Shaping a minibinder for a tetratricopeptide repeat protein

The target is a tetratricopeptide repeat protein from Amycolatopsis acidiphila, possibly just one domain of it. The binder is a helical miniprotein of 92 residues.

Target sequence: MLLSTLHKPDTYNAARADISLASARRHAGDHTTAEELAIRALAVMVRLDSRHQQAHAHDVLVAIYEESGDNDLAERHRASASALRSTSPEAIGSRSEQRPDGGT

Starting binder: MRRRRRRRRRRRLLERAERALRSAMRAILRAGDEAGPILERLFRAFEESSSLAGLVRALRRLRGEVSSPEVREALEELARVFLEFAERMRRR

The two are predicted to dock like this:
Amino acid sequence: MLLSTLHKPDTYNAARADISLASARRHAGDHTTAEELAIRALAVMVRLDSRHQQAHAHDVLVAIYEESGDNDLAERHRASASALRSTSPEAIGSRSEQRPDGGT
Amino acid sequence: MRRRRRRRRRRRLLERAERALRSAMRAILRAGDEAGPILERLFRAFEESSSLAGLVRALRRLRGEVSSPEVREALEELARVFLEFAERMRRR
Repeated sequence: MLLSTLHKPDTYNAARADISLASARRHAGDHTTAEELAIRALAVMVRLDSRHQQAHAHDVLVAIYEESGDNDLAERHRASASALRSTSPEAIGSRSEQRPDGGT
Repeated sequence: MRRRRRRRRRRRLLERAERALRSAMRAILRAGDEAGPILERLFRAFEESSSLAGLVRALRRLRGEVSSPEVREALEELARVFLEFAERMRRR
């Protein structure tokens, strides 16, 4: 896994591009490939511990499943996105940023 | 049969879109200190647009705000690909 660690910014940007392409493929009606891209990008963002982008990938999956009529799957991903956003204050980085802000 | 032809045509357009996006990202990363903010705006255009037409408008707005000819050309190619998608998906 050293290769993914050595090029972390490139890996992050590649996964964001996959989320972006998944959204565009959904708009173009290609739900199967949009789903595959979003799931792949989600897995990458989990490994990178990017909760913000995990929530975005879930948002794309929600839209895909709603348009496909898979409401149970859409709801599960909606709940996941909500949970990721609700736990942001517990992120170590976020707490550190909040404390130093007191200097302003 | 018709489903197979639509799938092939859609696949080719999507492959072109992927190449255009990668080209735009590469060009943006060469822009130096401004690369981060521009790349963020590129990704937000995809994530926040509610339609392909909205995406095209967002991409062209970003194009008008960058000075690099390479980035501008790549953003226009990306916008043209999604304009083609939008025209195929919606008739006016």

The site is mostly helical. It runs from target D10 to A28, taking in small residues such as A17, S20 and A24 and larger ones such as R16, L21, R25 and H27, with loop residue D30 and the later H56 alongside. All structures and outcomes here are computed, and none has been tested in the laboratory. Each mutant is built on the running best and compared with it. Swaps always name binder residues, and target residues are marked as such.

What happens with R7E and S50P, when R7 has no steady contact and S50, in a loop, grazes target H27? The prediction is essentially level, and the starting design stays. E7 also makes no steady contact and P50 still grazes the histidine, though binder L39 loses target N13.

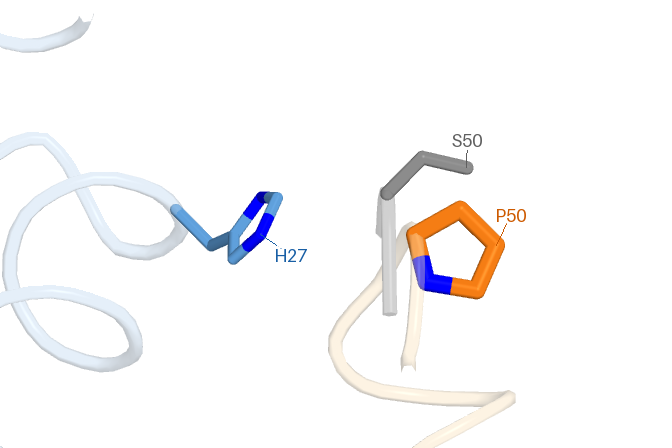
S50P near target H27, with the old side chain gray, the new one orange and target residues blue. These views use one predicted model apiece and draw its polar contacts as dashes; the discussion ignores those that don't recur across predictions.

In helix 3, L52 rests against target H27 and L55 has no lasting contact, so how do L52F and L55K fare? The mutant is inferior by the score. F52 keeps the histidine, K55 finds no partner, and binder F82 loses target A24. A charge in place of leucine may disturb the binder's own packing here, but the swaps cannot be judged separately.

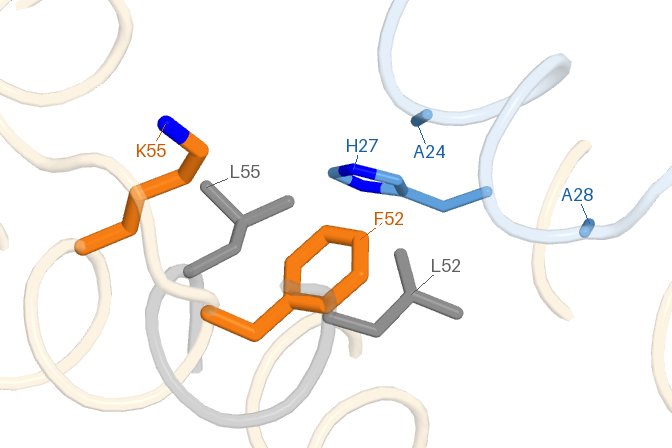
L52F and L55K beside target A24, H27 and A28.

F43 in helix 2 lies across target N13, R16 and A17, while F85 in helix 4 meets target A28. What follows from F43V and F85I? The pair comes out far behind, with no reliable placement on the target. Smaller, branched side chains probably cover less than the rings do.

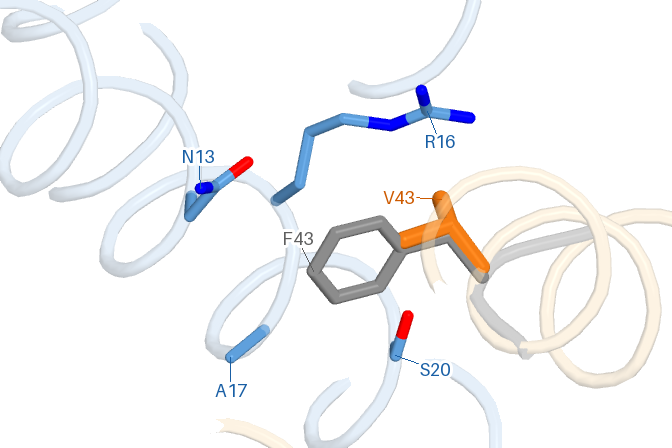
F43V laid onto the earlier pose, with target N13, R16, A17 and S20.

What about R10K and L39F, where R10 skims target A28, G29 and D30, and L39 touches target N13? Together they are expected to hurt. K10 packs against target A28 and hydrogen bonds to its backbone, while F39 keeps the asparagine. These contacts do not explain the decline.

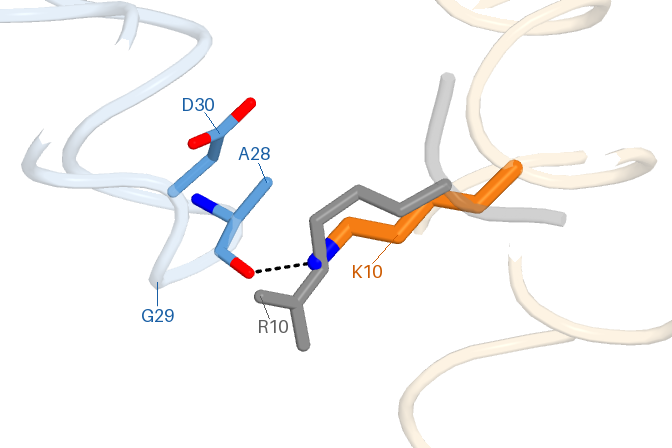
R10K beside target A28, G29 and D30.

L14 in helix 1 leans on target R25 and D30, and F46 in helix 2 covers target S20 and A24. How do L14E and F46Y compare? They are far inferior by the score, and no dependable pose emerges. Glutamate near target D30 could be repelled, and the tyrosine hydroxyl may be costly to bury.

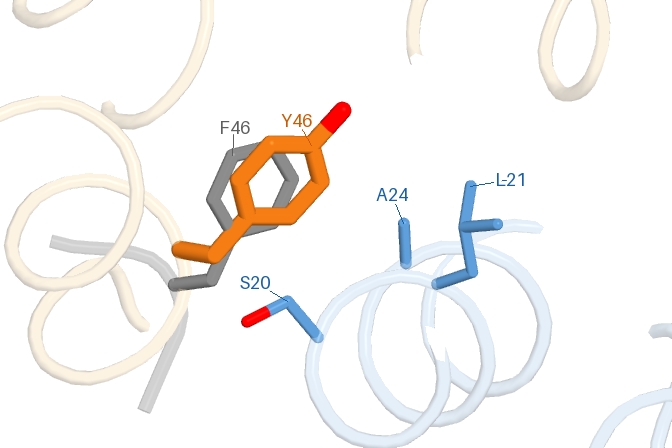
F46Y with target S20, L21 and A24.

What if L52F, at the contact with target H27, is paired with L75I, which has no steady contact from helix 4? This mutant comes out ahead in the prediction, and both swaps enter the running best. F52 now spans target A24, H27 and A28, and binder R22 gains a salt bridge to target D18. The alanines plausibly leave room for a broad ring, although the earlier F52 mutant shows that the ring alone guarantees no gain.

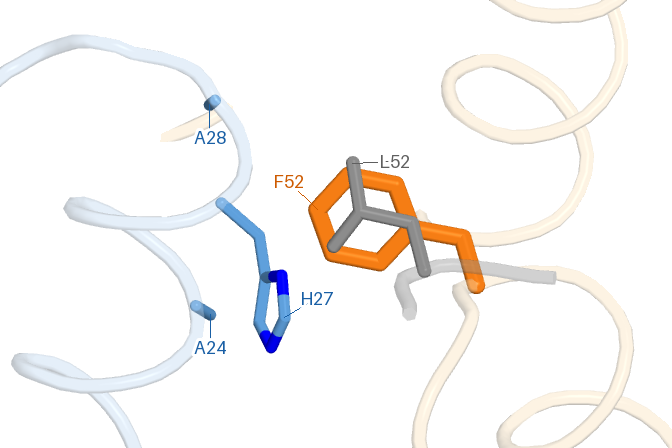
L52F beside target A24, H27 and A28.

In helix 1, E15 brushes target R25, L29 brushes target D10 and N13, and R30 has no steady partner. What do E15P, L29M and R30M bring? They are expected to hurt. M29 settles against target D10, but P15 and M30 add no contact. Proline lacks the backbone hydrogen a helix needs, which may account for the loss.

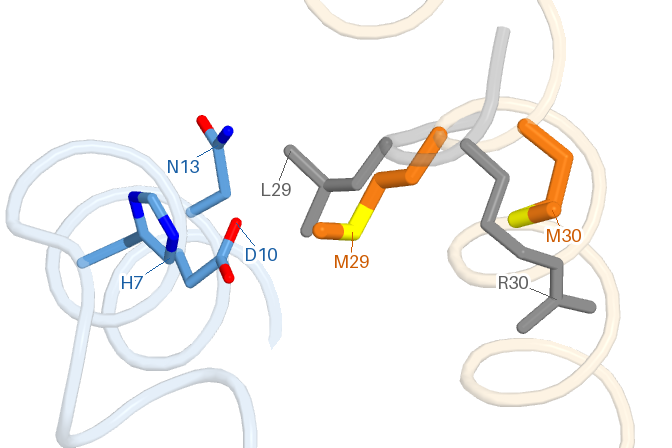
L29M and R30M near target H7, D10 and N13.

R10 now hydrogen bonds to the backbone of target A28, R22 pairs with target D18, and F82 touches target A24. How do R10K, R22H and F82L perform? They fall far behind in the prediction. K10 preserves the hydrogen bond, but H22 gives up the salt bridge and L82 loses its contact. Shorter reach at either position is a possible cause.

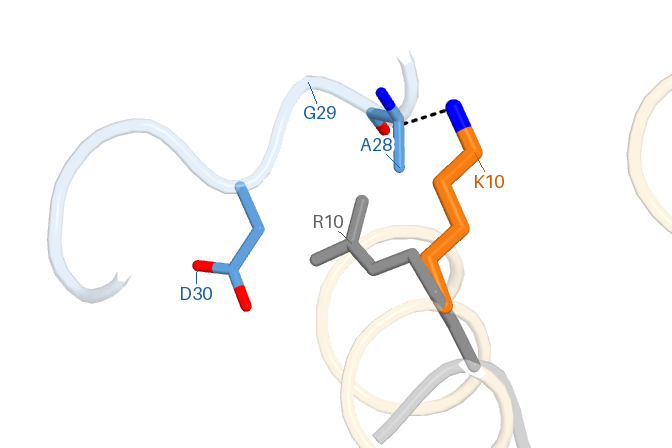
R10K with target A28, G29 and D30.

What comes of E18D, E40Q and F85I, given that E18 touches target L21, E40 forms a salt bridge with target R16, and F85 meets target A28? The mutant is much inferior by the score. D18 gains a salt bridge to target R25, but Q40 offers the other arginine only a hydrogen bond and I85 falls out of contact. The lost charge or the lost ring may outweigh the new pairing.

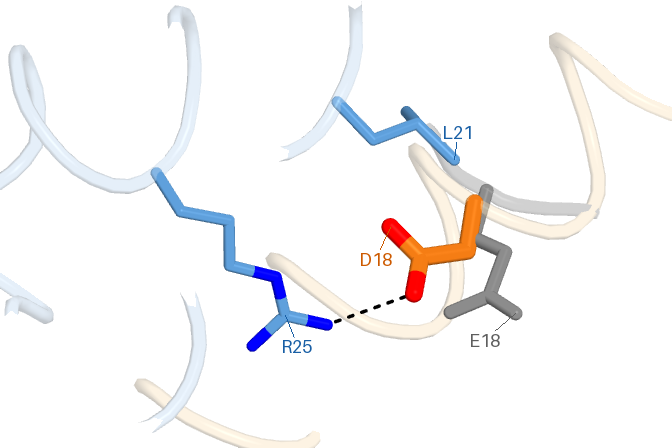
E18D beside target L21 and R25.

Loop residue D33 has no lasting contact, and F46 sits on target S20. What is the effect of D33S and F46H? They are expected to hurt badly, leaving the binder's position uncertain. Like tyrosine, histidine adds polarity at 46, which may suit this spot poorly.

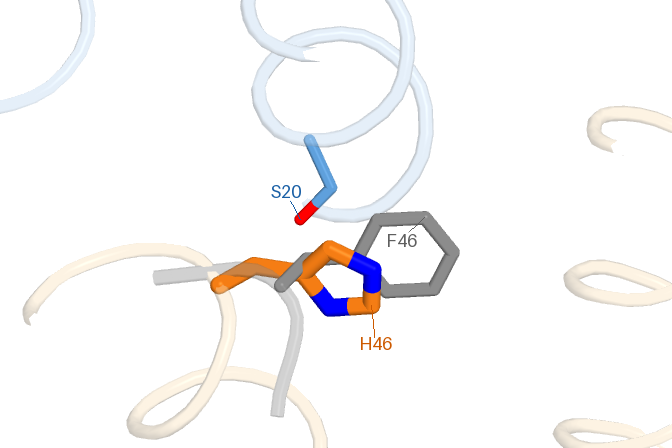
F46H next to target S20.

How about L29F and F52L, with L29 grazing target D10 and N13, and F52 covering target A24, H27 and A28? The pair comes out behind. F29 only grazes the asparagine, and L52 keeps target H27 and A28 but loses A24. This fits a preference for phenylalanine's wider coverage without isolating it.

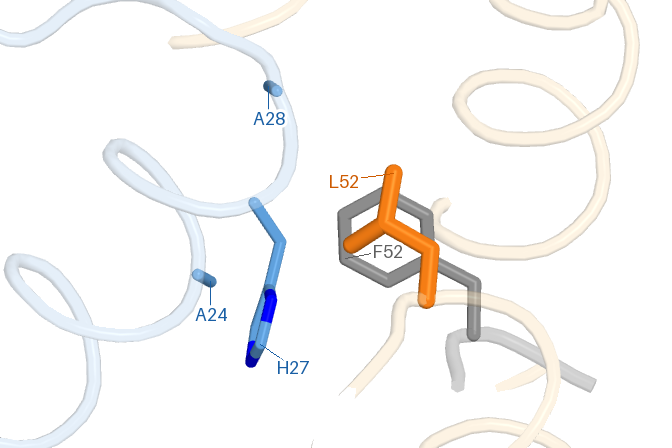
F52L with target A24, H27 and A28.

D33 has no steady partner, L39 lightly touches target N13, and E47 pairs with target R16 while resting on target H56. Where do D33Y, L39V and E47K land? They land far behind in the prediction, without a credible pose. Putting a positive charge opposite the arginine is a likely contributor.

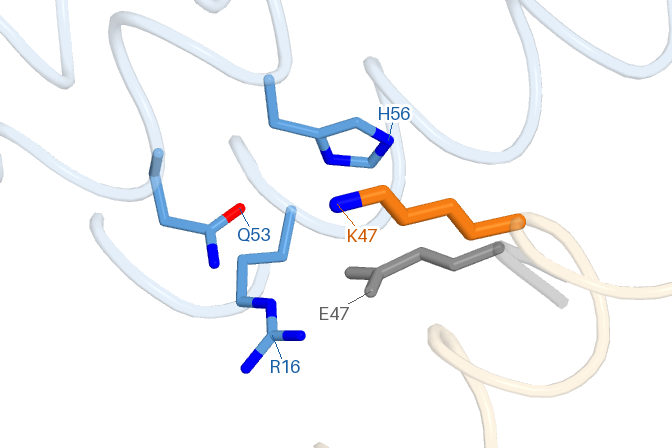
E47K laid onto the earlier pose, with target R16, Q53 and H56.

In helix 1, L14 contacts target R25 and A28, and binder A17 just reaches target L21. What do L14W and A17S do? The mutant is superior by the score and becomes the running best, carrying both swaps. W14 extends across target A24, R25 and A28, while S17 stays marginal. Binder S49 gains a backbone hydrogen bond to target H27, though binder R10 and F85 lose target A28. The large indole probably suits the open surface over the alanines.

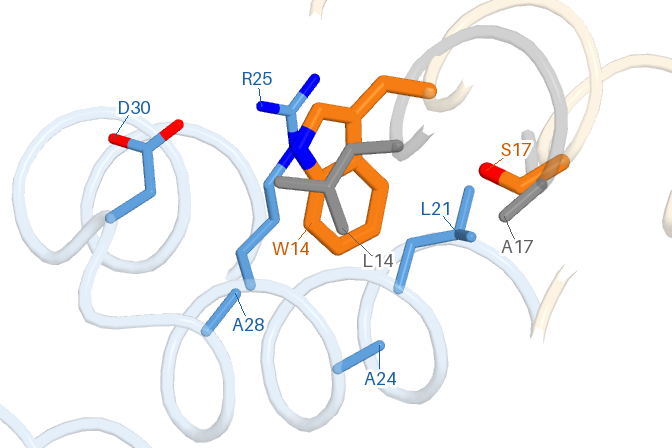
L14W and A17S with target L21, A24, R25, A28 and D30.

R10 now lacks a steady contact, L39 touches target N13, and F43 spans target N13, R16 and A17. How do R10N, L39I and F43I turn out? A large setback is predicted. N10 stays unengaged and I39 keeps its contact, but I43 holds only the arginine, and binder W14 loses target A28. Again, a branched side chain seems a poor substitute for the ring at 43.

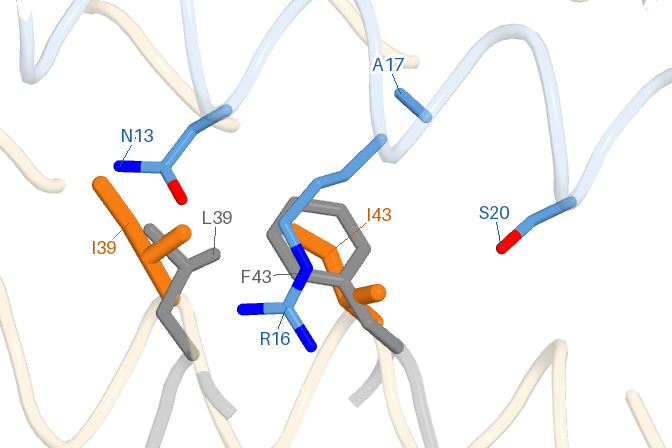
F43I and L39I beside target N13, R16, A17 and S20.

What about R7E, F46I and L55K, where F46 rests on target S20 and neither R7 nor L55 has a steady contact? They are expected to help, and all three join the running best. E7 stays unengaged, I46 keeps the serine, and K55 packs against target A24 and H27, hydrogen bonding to the latter. Binder W14 also gains a hydrogen bond to target D30. Lysine at 55 found no partner earlier, so its value may depend on its neighbors, perhaps on room left by the smaller I46.

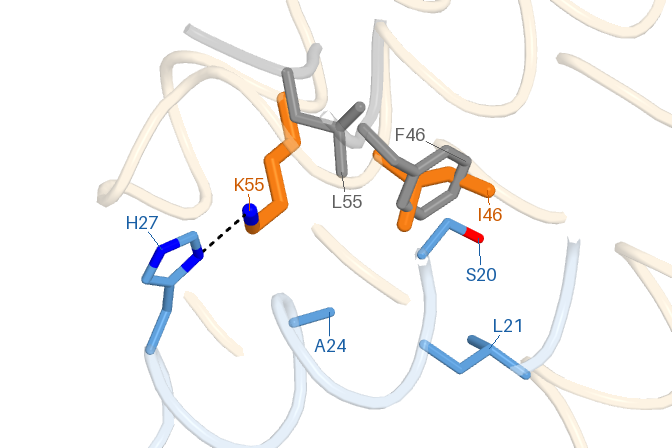
F46I and L55K with target S20, L21, A24 and H27.

With W14 on target A24, R25, A28 and D30, and I46 on target S20, what results from W14A and I46L? The mutant is far inferior by the score, and its pose shifts. L46 keeps the serine, but A14 retains only the arginine. Losing the indole's broad footprint is the likelier cause.

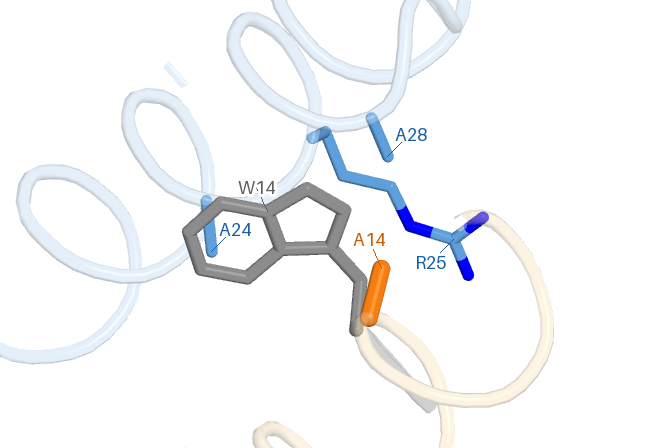
W14A with target A24, R25 and A28, the old binder laid onto the new pose.

Binder L21 lies against target A17 and L21, and F52 against target A24, H27 and A28. How do L21K and F52I fare? They come out far behind, with no trustworthy pose. Lysine would bring charge into a nonpolar patch, and isoleucine probably covers less than the ring.

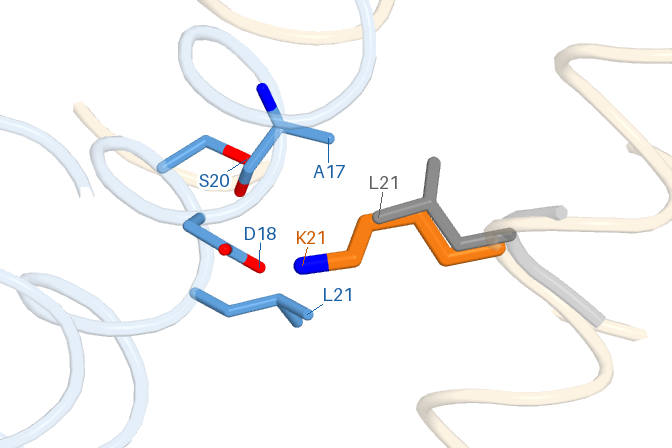
L21K laid onto the earlier pose, with target A17, D18, S20 and L21.

What happens with M25W and F43N, when M25 touches target N13 and A17, and F43 touches target R16 and A17? They are expected to hurt severely, and the binder finds no convincing placement. Tryptophan may crowd a space that flexible methionine fits, while asparagine removes nonpolar surface next door.

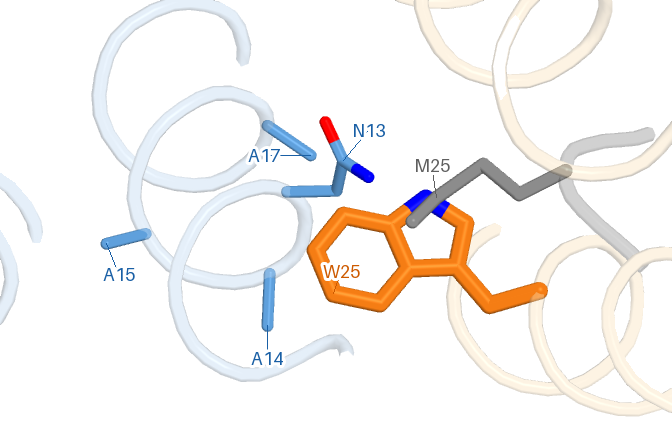
M25W beside target N13, A14, A15 and A17.

E47 engages target R16 and S20, F52 covers target A24, H27 and A28, and K55 holds target A24 and H27. What do E47L, F52Y and K55D produce? The mutant is far inferior by the score and has no reliable pose. Leucine cannot form the salt bridge, tyrosine adds a polar group over the alanines, and aspartate lacks lysine's reach, so any of them could be responsible.

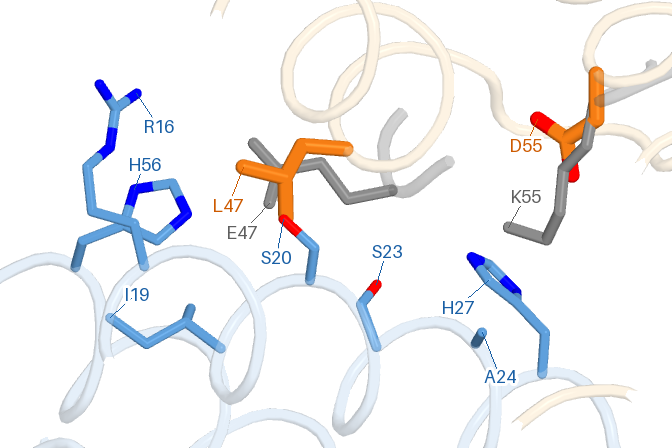
E47L and K55D with target R16, I19, S20, S23, A24, H27 and H56.

The overall best carries R7E, L14W, A17S, F46I, L52F, L55K and L75I. It comes out far ahead of the start in the prediction, and its interface is modelled with confidence.

Final binder: MRRRRRERRRRRLWERSERALRSAMRAILRAGDEAGPILERLFRAIEESSSFAGKVRALRRLRGEVSSPEVREAIEELARVFLEFAERMRRR

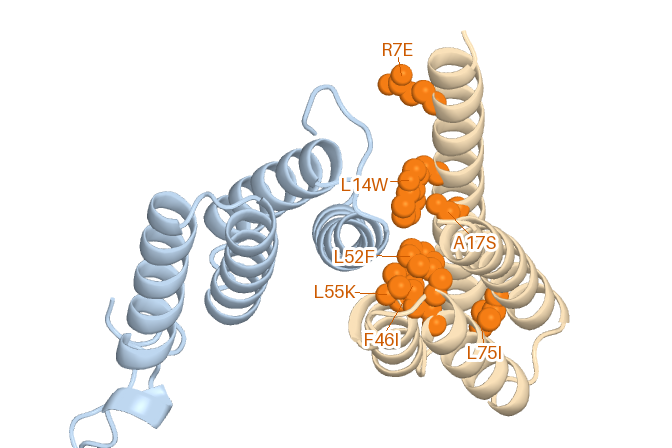
The final complex, with the target pale blue, the binder pale orange and the changed side chains as orange spheres.

The predictions favor broad aromatic side chains over this target's small residues: binder W14 and F52 around target A24 and A28, and binder F43 across target R16 and A17. Binder L21 and M25 supply nonpolar cover around target A17, and binder I46 rests on target S20. Polar contacts complete the interface, with binder E40 and E47 pairing with target R16, binder R10 and W14 engaging target D30, and binder K55 and the S49 backbone holding target H27.

The predictions discourage shrinking the rings at binder positions 14, 43, 52, 82 and 85, placing charge at 14 or 21, putting polar rings at 46, and removing the acids that face target R16. Because every mutant combines swaps, these preferences are inferred from patterns, and no single swap has been judged alone.